The target was a pseudouridine synthase from Cellvibrionaceae, possibly a single domain of it.

Target sequence: MTAVLSILSAIETELKSTQLWSEQRPSDEALASSQPFCIDTLTLPQWIQFVLLERLKHMIKLDTPLPAQCGVAPMAEEYFKPTNDGQRLIALLNELDQVLSRQTTR

Starting nanobody (VHH), numbered sequentially along the chain: QVKLEESGGGLVQAGGSLRLSCAASGSTFSIDSMGWFRQAPGKEREFVADINLGDGSTYYADSVKGRFTIYRDNYKNTVYLQMNSLKPEDTAVYYCNALIEFDLREYWGQGTQVTVSS

Backbone model:
């Protein structure tokens, strides 16, 4: 729990420091996309900010089990491949994916 | 897309039992886990129980441990919440929830009312 919150905070800080943090929330329709990662309505940084961070923080607040399978890092690798940037964000997402997998293997 | 249909709510005396059902339809192969949350009037929605559809692991809120049992059918498209030894504080709208693998999409049912009278 505490390790996950620390990683989420670092992801938020990284999004802000790299100008990937959005000041405007997407519409409820965009956030309700049925496509994986809201790929038809959101950029990946928007998905991280408004879906990943918010949902995981809310799950932790409610003391619910965290997801066993979260594959965000591979998606970020593809997203940033054309520009060859985002390496620290990708590293943080890899750390998150690893921590989540370990916590759910009881 | 996934649709969730709850059933089994109702009015019951304290100490009684109810069984809730949640049937999932649509693209159900991608569901990682299914579970139940509840919301009493004037309170935030809270976690009740969850079952992982891959390995069958179950999780319970402390307030229901020993009284509630979550389980799935042989087809893994329906989960049940057996609620025993019900108390007035269990009164709430119970919502079924499904969590999708990888991208954290959630689907919610419309809710079913459970009322426990003393």
């Amino acid at each position: 729990m505490t390790a996950v919150l620390s990683i989420l905070s670092a992801i938020e800080t990284e999004l802000k420091s790299t100008q990937l943090w959005s000041e405007q929330r997407p519409s409820d329709e965009a956030l309700a996309s049925s496509q994986p990662f809201c790929i038809d309505t959101l950029t990946l940084p928007q998905w991280i900010q408004f879906v990943l961070l918010e949902r995981l923080k809310h799950m932790i607040k409610l003391d619910t089990p965290l997801p066993a399978q979260c594959g965000v890092a591979p998606m970020a690798e593809e997203y940033f491949k054309p520009t060859n940037d985002g390496q620290r964000l990708i590293a943080l997402l890899n750390e998150l994916d690893q921590v989540l997998s370990r916590q759910t293997t009881r | 897309q996934v649709k969730l249909e709850e059933s089994g709510g109702g009015l019951v005396q304290a100490g009684g039992s109810l069984r809730l059902s949640c049937a999932a339809s649509g693209s159900t192969f991608s569901i990682d886990s299914m579970g139940w949350f509840r919301q009493a009037p004037g309170k935030e929605r809270e976690f009740v129980a969850d079952i992982n559809l891959g390995d069958g692991s179950t999780y319970y809120a402390d307030s229901v441990k020993g009284r509630f049992t979550i389980y799935r059918d042989n087809y893994k498209n329906t989960v049940y919440l057996q609620m025993n030894s019900l108390k007035p504080e269990d009164t709430a709208v119970y919502y079924c929830n499904a969590l999708i693998e990888f991208d954290l999409r959630e689907y919610w049912g419309q809710g079913t009312q459970v009322t426990v009278s003393s």

All structures and binding effects described here came from computational prediction, not from laboratory measurement.

## Mutant 1: R105S

With R105S introduced, the nanobody became a weaker predicted binder than the starting design, which remained the reference. Arg105 in CDR3 had hydrogen-bonded to the backbone of target Ser34. The mutant could not be placed confidently on the target, possibly because serine was too short to reach that loop.

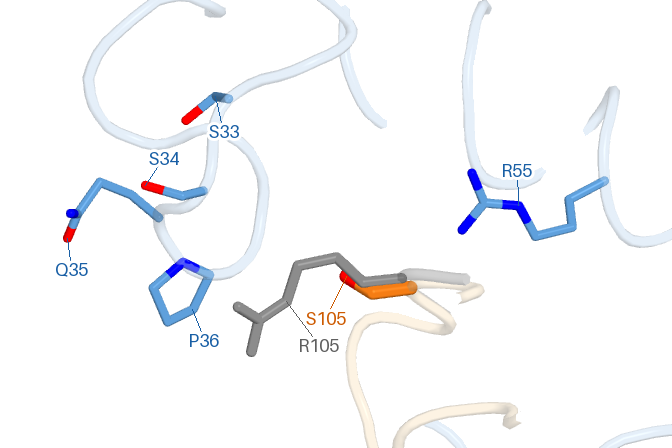
R105S near target Ser34, Pro36 and Arg55, with the old side chain gray, the new one orange and target residues blue. In every panel, a dashed line is a polar contact in that particular model; the text follows the consensus of the predictions, so the two can differ.

## Mutant 2: D103S+L104F

Compared with the reference, D103S+L104F was predicted to bind worse. In CDR3, Asp103 had rested against target Phe37 and hydrogen-bonded to its backbone. Leu104 had nestled among target Leu52, Leu56 and Pro67, its own backbone bonding to target Arg55. No reliable complex emerged. Serine may have lost the bond to Phe37, or phenylalanine may have crowded the hydrophobic patch.

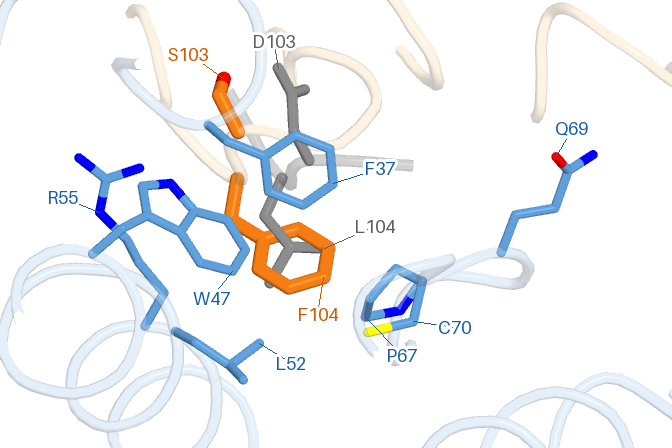
D103S+L104F beside target Phe37, Leu52, Arg55 and Pro67.

## Mutant 3: Y59S+D103N

The modelled interface after Y59S+D103N was plausibly less stable, and its geometry was uncertain. Y59S removed the CDR2 ring that had lain against target Pro65. D103N kept roughly the shape of aspartate but gave up its charge, which might have weakened the bond to the target Phe37 backbone. Neither mutation was tested alone, and both were dropped.

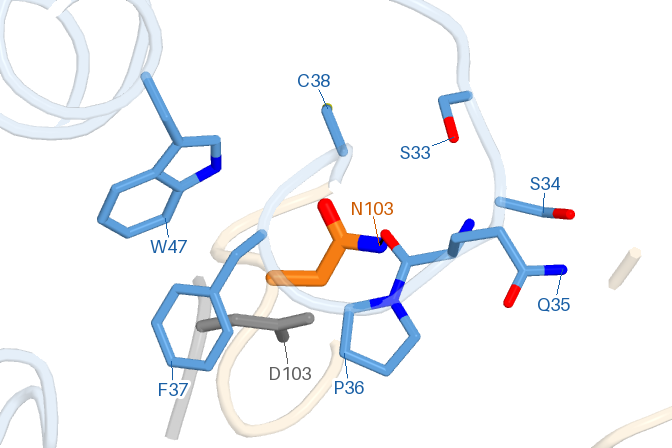
D103N beside target Gln35, Pro36 and Phe37.

## Mutant 4: D50Y+E101N

The predicted outcome of D50Y+E101N for target engagement was a loss. Asp50 in CDR2 had sat against target Pro65, while Glu101 in CDR3 had only grazed target Gln69. Tyrosine can stack well on proline, but there may have been no room for it here. With two mutations and no dependable pose, that remained a guess.

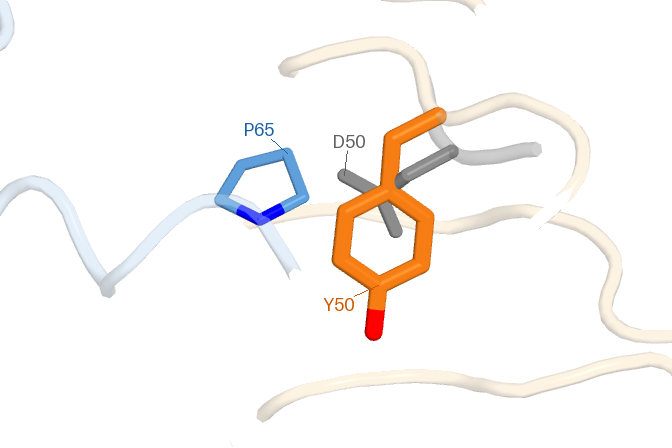
D50Y next to target Pro65.

## Mutant 5: E101A+D103T

Set against the reference, E101A+D103T was a weaker predicted binder, and its placement was unresolved. Alanine removed only a marginal contact with target Gln69, whereas the shorter, branched threonine replaced the aspartate bonded to target Phe37. That made D103T the more obvious suspect, although the pair could not establish it.

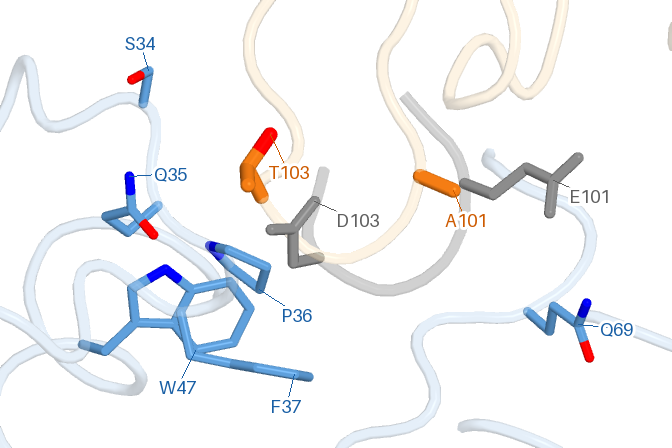
E101A+D103T near target Phe37 and Gln69.

## Mutant 6: D50E

The computed interaction of D50E lost strength against the reference, leaving no trustworthy binding mode. Glutamate kept the charge of Asp50 and added just one methylene beside target Pro65. Negative charge alone was therefore not enough, and I inferred that side-chain length mattered here.

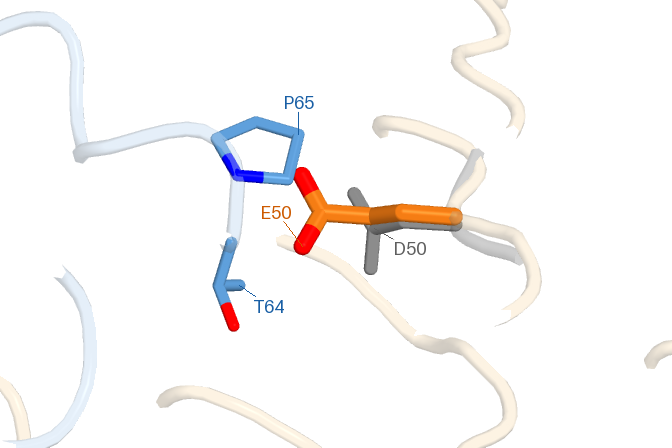
D50E beside target Thr64 and Pro65.

## Mutant 7: D32V+Y59S

Once D32V+Y59S was introduced, the nanobody became a tighter predicted binder, and this mutant became the reference. Locally it gave up contact: Asp32 in CDR1 had brushed target Ala68 and Gln69, but Val32 touched nothing consistently, and Ser59 only skimmed target Pro65.

The gains lay elsewhere. Binder Asp50 left Pro65 and formed a salt bridge with the target's C-terminal Arg106, which also met binder Ser33 and Leu99. Meanwhile, Leu99 lost target Met59, and binder Glu106 stopped packing against target Arg55. The new ion pair may have outweighed these losses, but neither mutation could be credited individually.

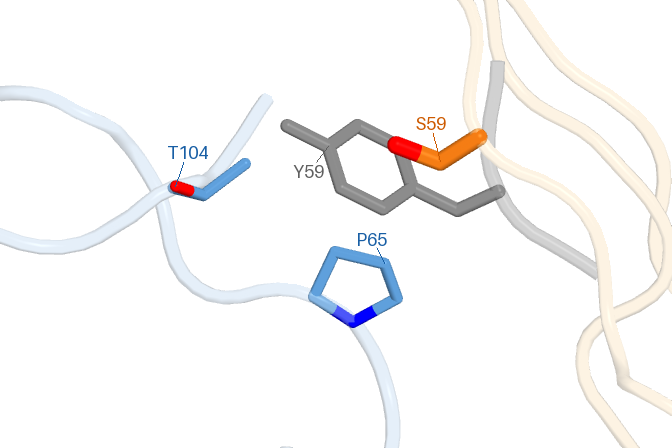
Y59S near target Pro65 and Thr104.

## Mutant 8: D50S

Relative to the new reference, D50S was predicted to bind far worse, and no convincing complex was found. Asp50 had been packed against target Arg106 and paired with its charge. Neutral serine could not form that salt bridge, which probably explained the drop.

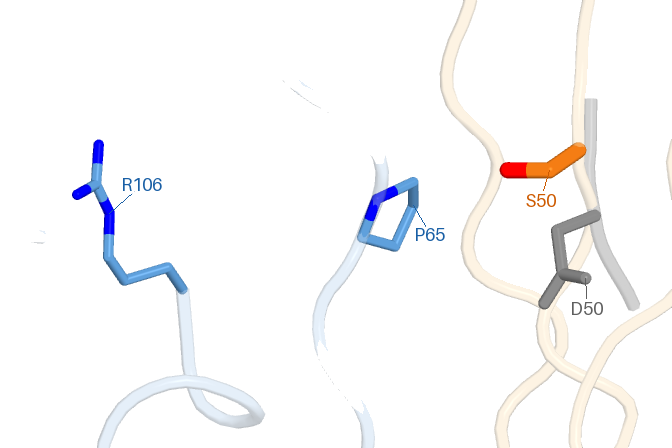
D50S near target Pro65 and Arg106.

## Mutant 9: L99I+F102Y+R105K

After L99I+F102Y+R105K, the modelled interface was plausibly much less stable. In CDR3, Leu99 had contacted target Pro67 and Arg106. Phe102 had lain against target Gln69 and Gly71, with a main-chain hydrogen bond to Gly71, and Arg105 had bonded to the backbones of target Ser33 and Gln35. Each swap looked conservative, yet together they left the pose undetermined. Earlier branching, an added hydroxyl or the missing guanidinium could each have been responsible.

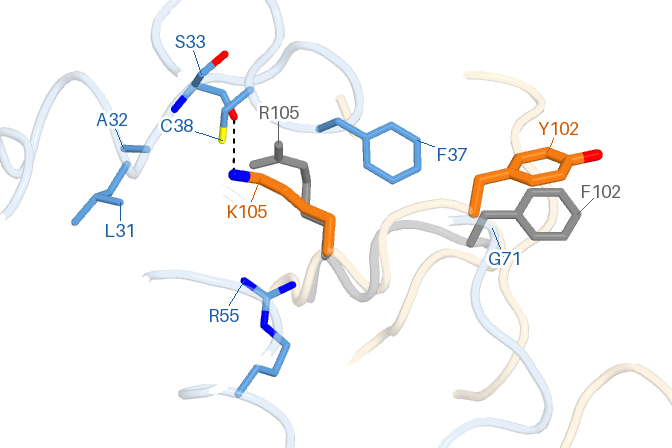
F102Y+R105K near target Ser33, Phe37, Arg55 and Gly71.

## Mutant 10: E101W

For predicted engagement of the target, E101W was a large loss. Glu101 had no persistent target contact in this reference, so lost contacts did not explain the result. The mutant had no credible pose. Perhaps the bulky indole crowded the nearby target loop or changed the shape of CDR3.

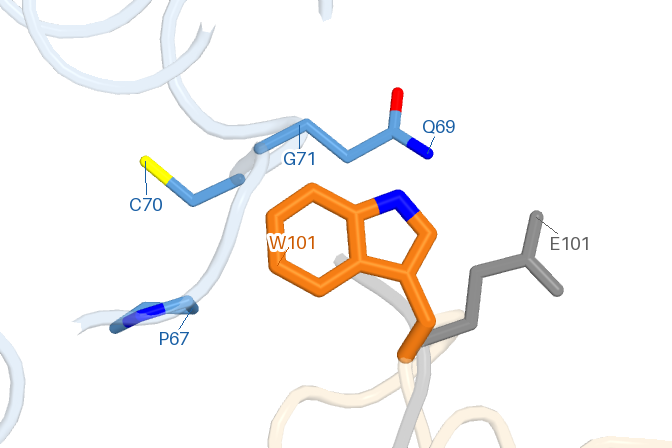
E101W laid onto the earlier design's pose, beside target Pro67, Gln69, Cys70 and Gly71.

## Mutant 11: V32D+S59Y+E101D

The V32D+S59Y+E101D mutant was a stronger predicted binder than the reference and replaced it. The restored Asp32 made no lasting contact, while Tyr59 again lay against target Pro65. Unlike the glutamate before it, Asp101 settled against target Pro67 and Gln69 and hydrogen-bonded to the backbone of target Ala68.

Binder Ser33 and Asp50 let go of target Arg106. However, Leu99 regained target Met59, Asp103 added target Pro36, and Leu104 packed against target Arg55. Because two mutations were reversions, this design differed from the start only by E101D, which isolated its benefit over that sequence. The shorter side chain seemed to put the carboxylate just where the target backbone could use it.

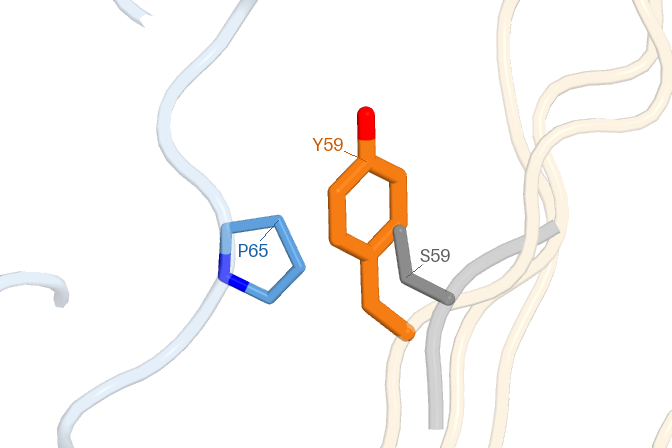
S59Y next to target Pro65.

## Mutant 12: F102G+D103Y

The predicted interaction of F102G+D103Y lost a great deal of strength against the reference, and no binding mode stood out. Phe102 had packed against target Phe37 and Gly71, and Asp103 against target Pro36 and Phe37. Glycine could in principle keep the main-chain bond to Gly71, but it removed the ring and added flexibility. Tyrosine replaced the compact carboxylate bonded to the Phe37 backbone. Either might have unseated CDR3.

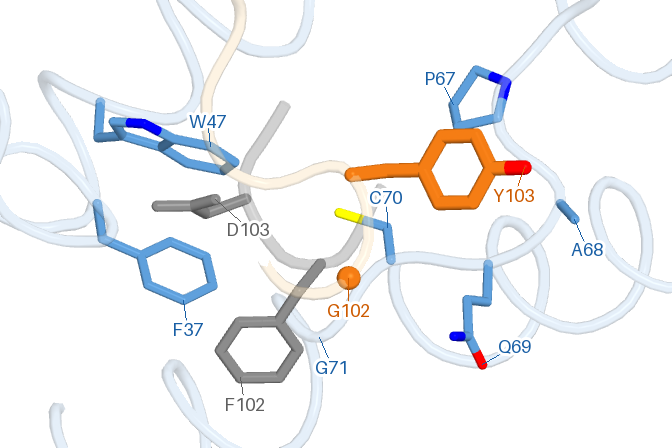
F102G+D103Y laid onto the earlier design's pose, near target Phe37, Trp47 and Gly71.

## Mutant 13: D101W

With D101W in place, the nanobody became a much weaker predicted binder and could not be positioned reliably. Asp101 had fitted against target Pro67 and Gln69 and bonded to the Ala68 backbone. Tryptophan could not accept that hydrogen bond. Since it had also hurt when replacing a glutamate without steady contacts, its bulk was probably a problem too.

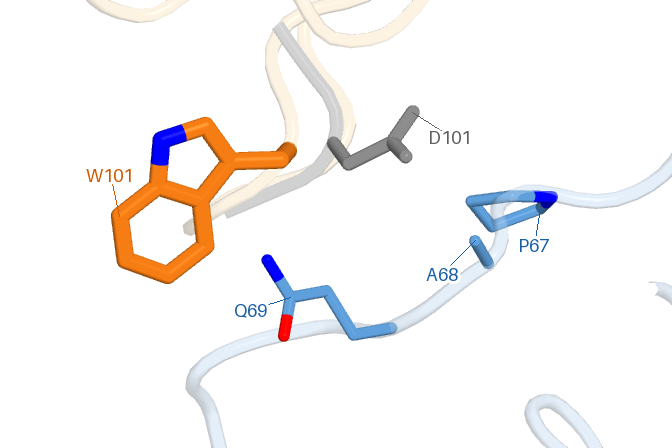
D101W beside target Pro67, Ala68 and Gln69.

## Mutant 14: D101Q+R105G

Against the reference, D101Q+R105G came out far worse in prediction. Glutamine was neutral and longer than the aspartate that had reached the target Ala68 backbone, and glycine removed the arginine resting on target Pro36. Both losses were plausible causes, but the uncertain structure did not separate them.

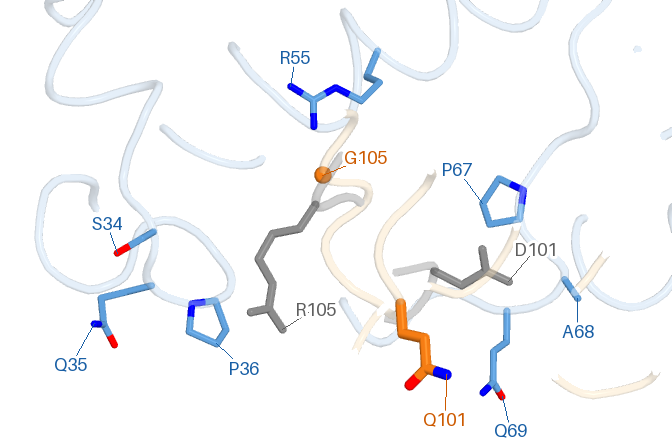
D101Q+R105G near target Pro36, Pro67, Ala68 and Gln69.

## Mutant 15: L99F

The modelled interface after L99F was plausibly more stable, and the mutation was carried into the new reference. Phe99 contacted the same target residues as leucine had, Met59 and Pro67. Nearby, binder Leu104 gained target Cys70, while Asp101 lost target Gln69 but kept its bond to Ala68. Methionine and proline both pack well against aromatic rings, so the larger, flatter side chain probably covered this patch better.

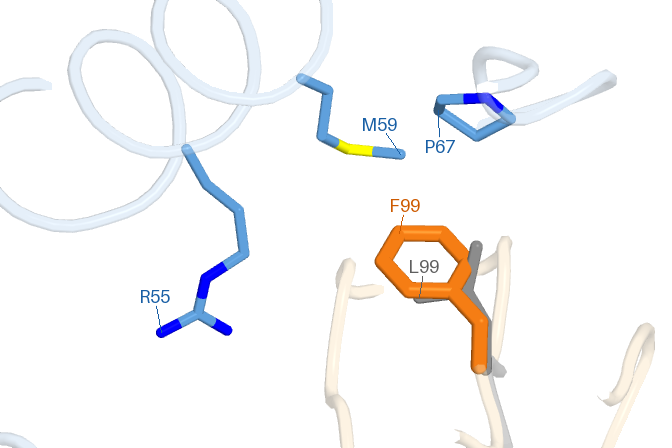
L99F beside target Arg55, Met59 and Pro67.

## Mutant 16: S30G+D101W+R105K

The computed outcome of S30G+D101W+R105K was a large loss of engagement, with no well-defined complex. Ser30 in CDR1 had made no regular target contact. Asp101 had held target Pro67 and Ala68, and Arg105 had bonded to the target Ser34 backbone and leaned on Pro36. D101W had already been very damaging alone, so this said little about the other two mutations.

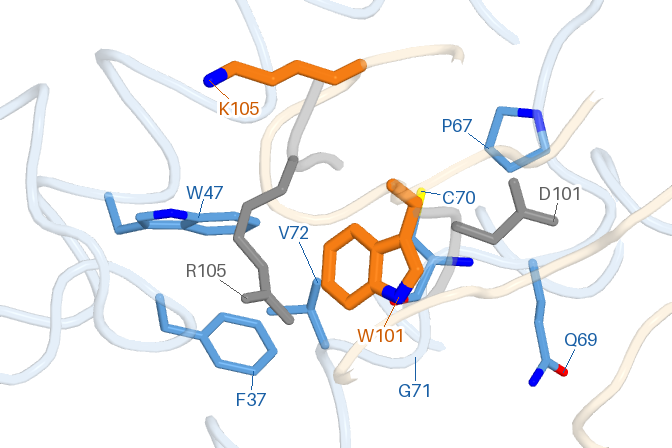
D101W+R105K near target Phe37, Pro67, Gln69 and Gly71.

## Mutant 17: Y59F+F99I+D103S

Set against the reference, Y59F+F99I+D103S was a far weaker predicted binder and was not kept. Y59F preserved the ring that had met target Pro65, whereas F99I removed the one on target Met59 and Pro67. D103S took away the carboxylate bonded to target Phe37. The latter two looked more disruptive, but the model offered no firm pose to check that against.

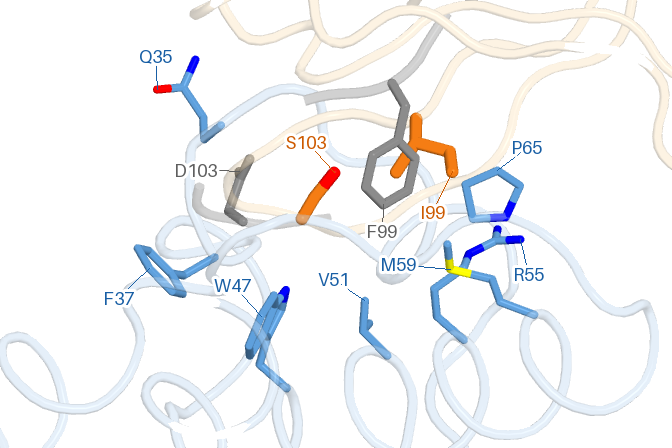
F99I+D103S near target Phe37, Arg55 and Met59.

## The resulting design and the target's preferences

The best design overall was mutant 15, which carried L99F+E101D relative to the start and was predicted to bind far better, with a confidently modelled interface.

Final sequence: QVKLEESGGGLVQAGGSLRLSCAASGSTFSIDSMGWFRQAPGKEREFVADINLGDGSTYYADSVKGRFTIYRDNYKNTVYLQMNSLKPEDTAVYYCNAFIDFDLREYWGQGTQVTVSS

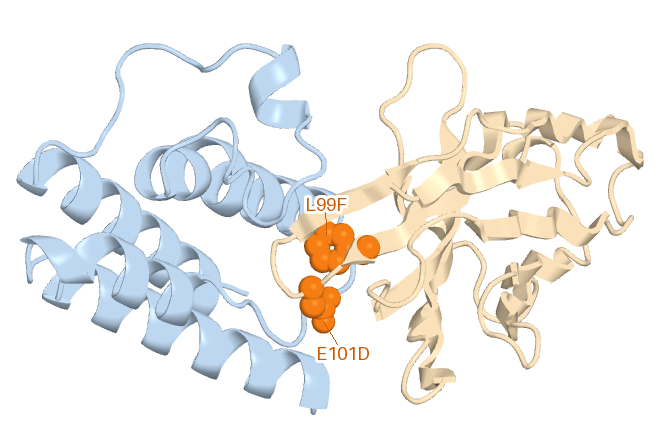
The whole final complex, with the target pale blue, the binder pale orange and the side chains that differ from the start as orange spheres.

The predictions favored a CDR3 that combined hydrophobic packing with hydrogen bonds to the target's loop backbone. The best-supported choices were an aromatic Phe99 on target Met59 and Pro67, and a short, acidic Asp101 at target Ala68. Arg105, reaching target Ser34, was preferred over serine. Phe102 on target Phe37 and Gly71, Asp103 at the Phe37 backbone, and Leu104 against the helical Leu52, Arg55 and Leu56 also looked worth keeping, although they were only mutated in combinations.

Around that core, binder Asp50 and Tyr59 met target Pro65, with position 50 preferring aspartate and position 59 tolerating serine alongside D32V. Binder Phe37 and Phe47 covered target Thr64, while binder Glu44 and Glu106 formed salt bridges with target Lys61 and Arg55, respectively. These four were never varied.

The predictions argued against tryptophan at binder position 101, glutamate or serine at 50, and serine at 105. Every mutant that replaced Asp103 or Arg105 was also predicted to bind worse, so both were best left alone.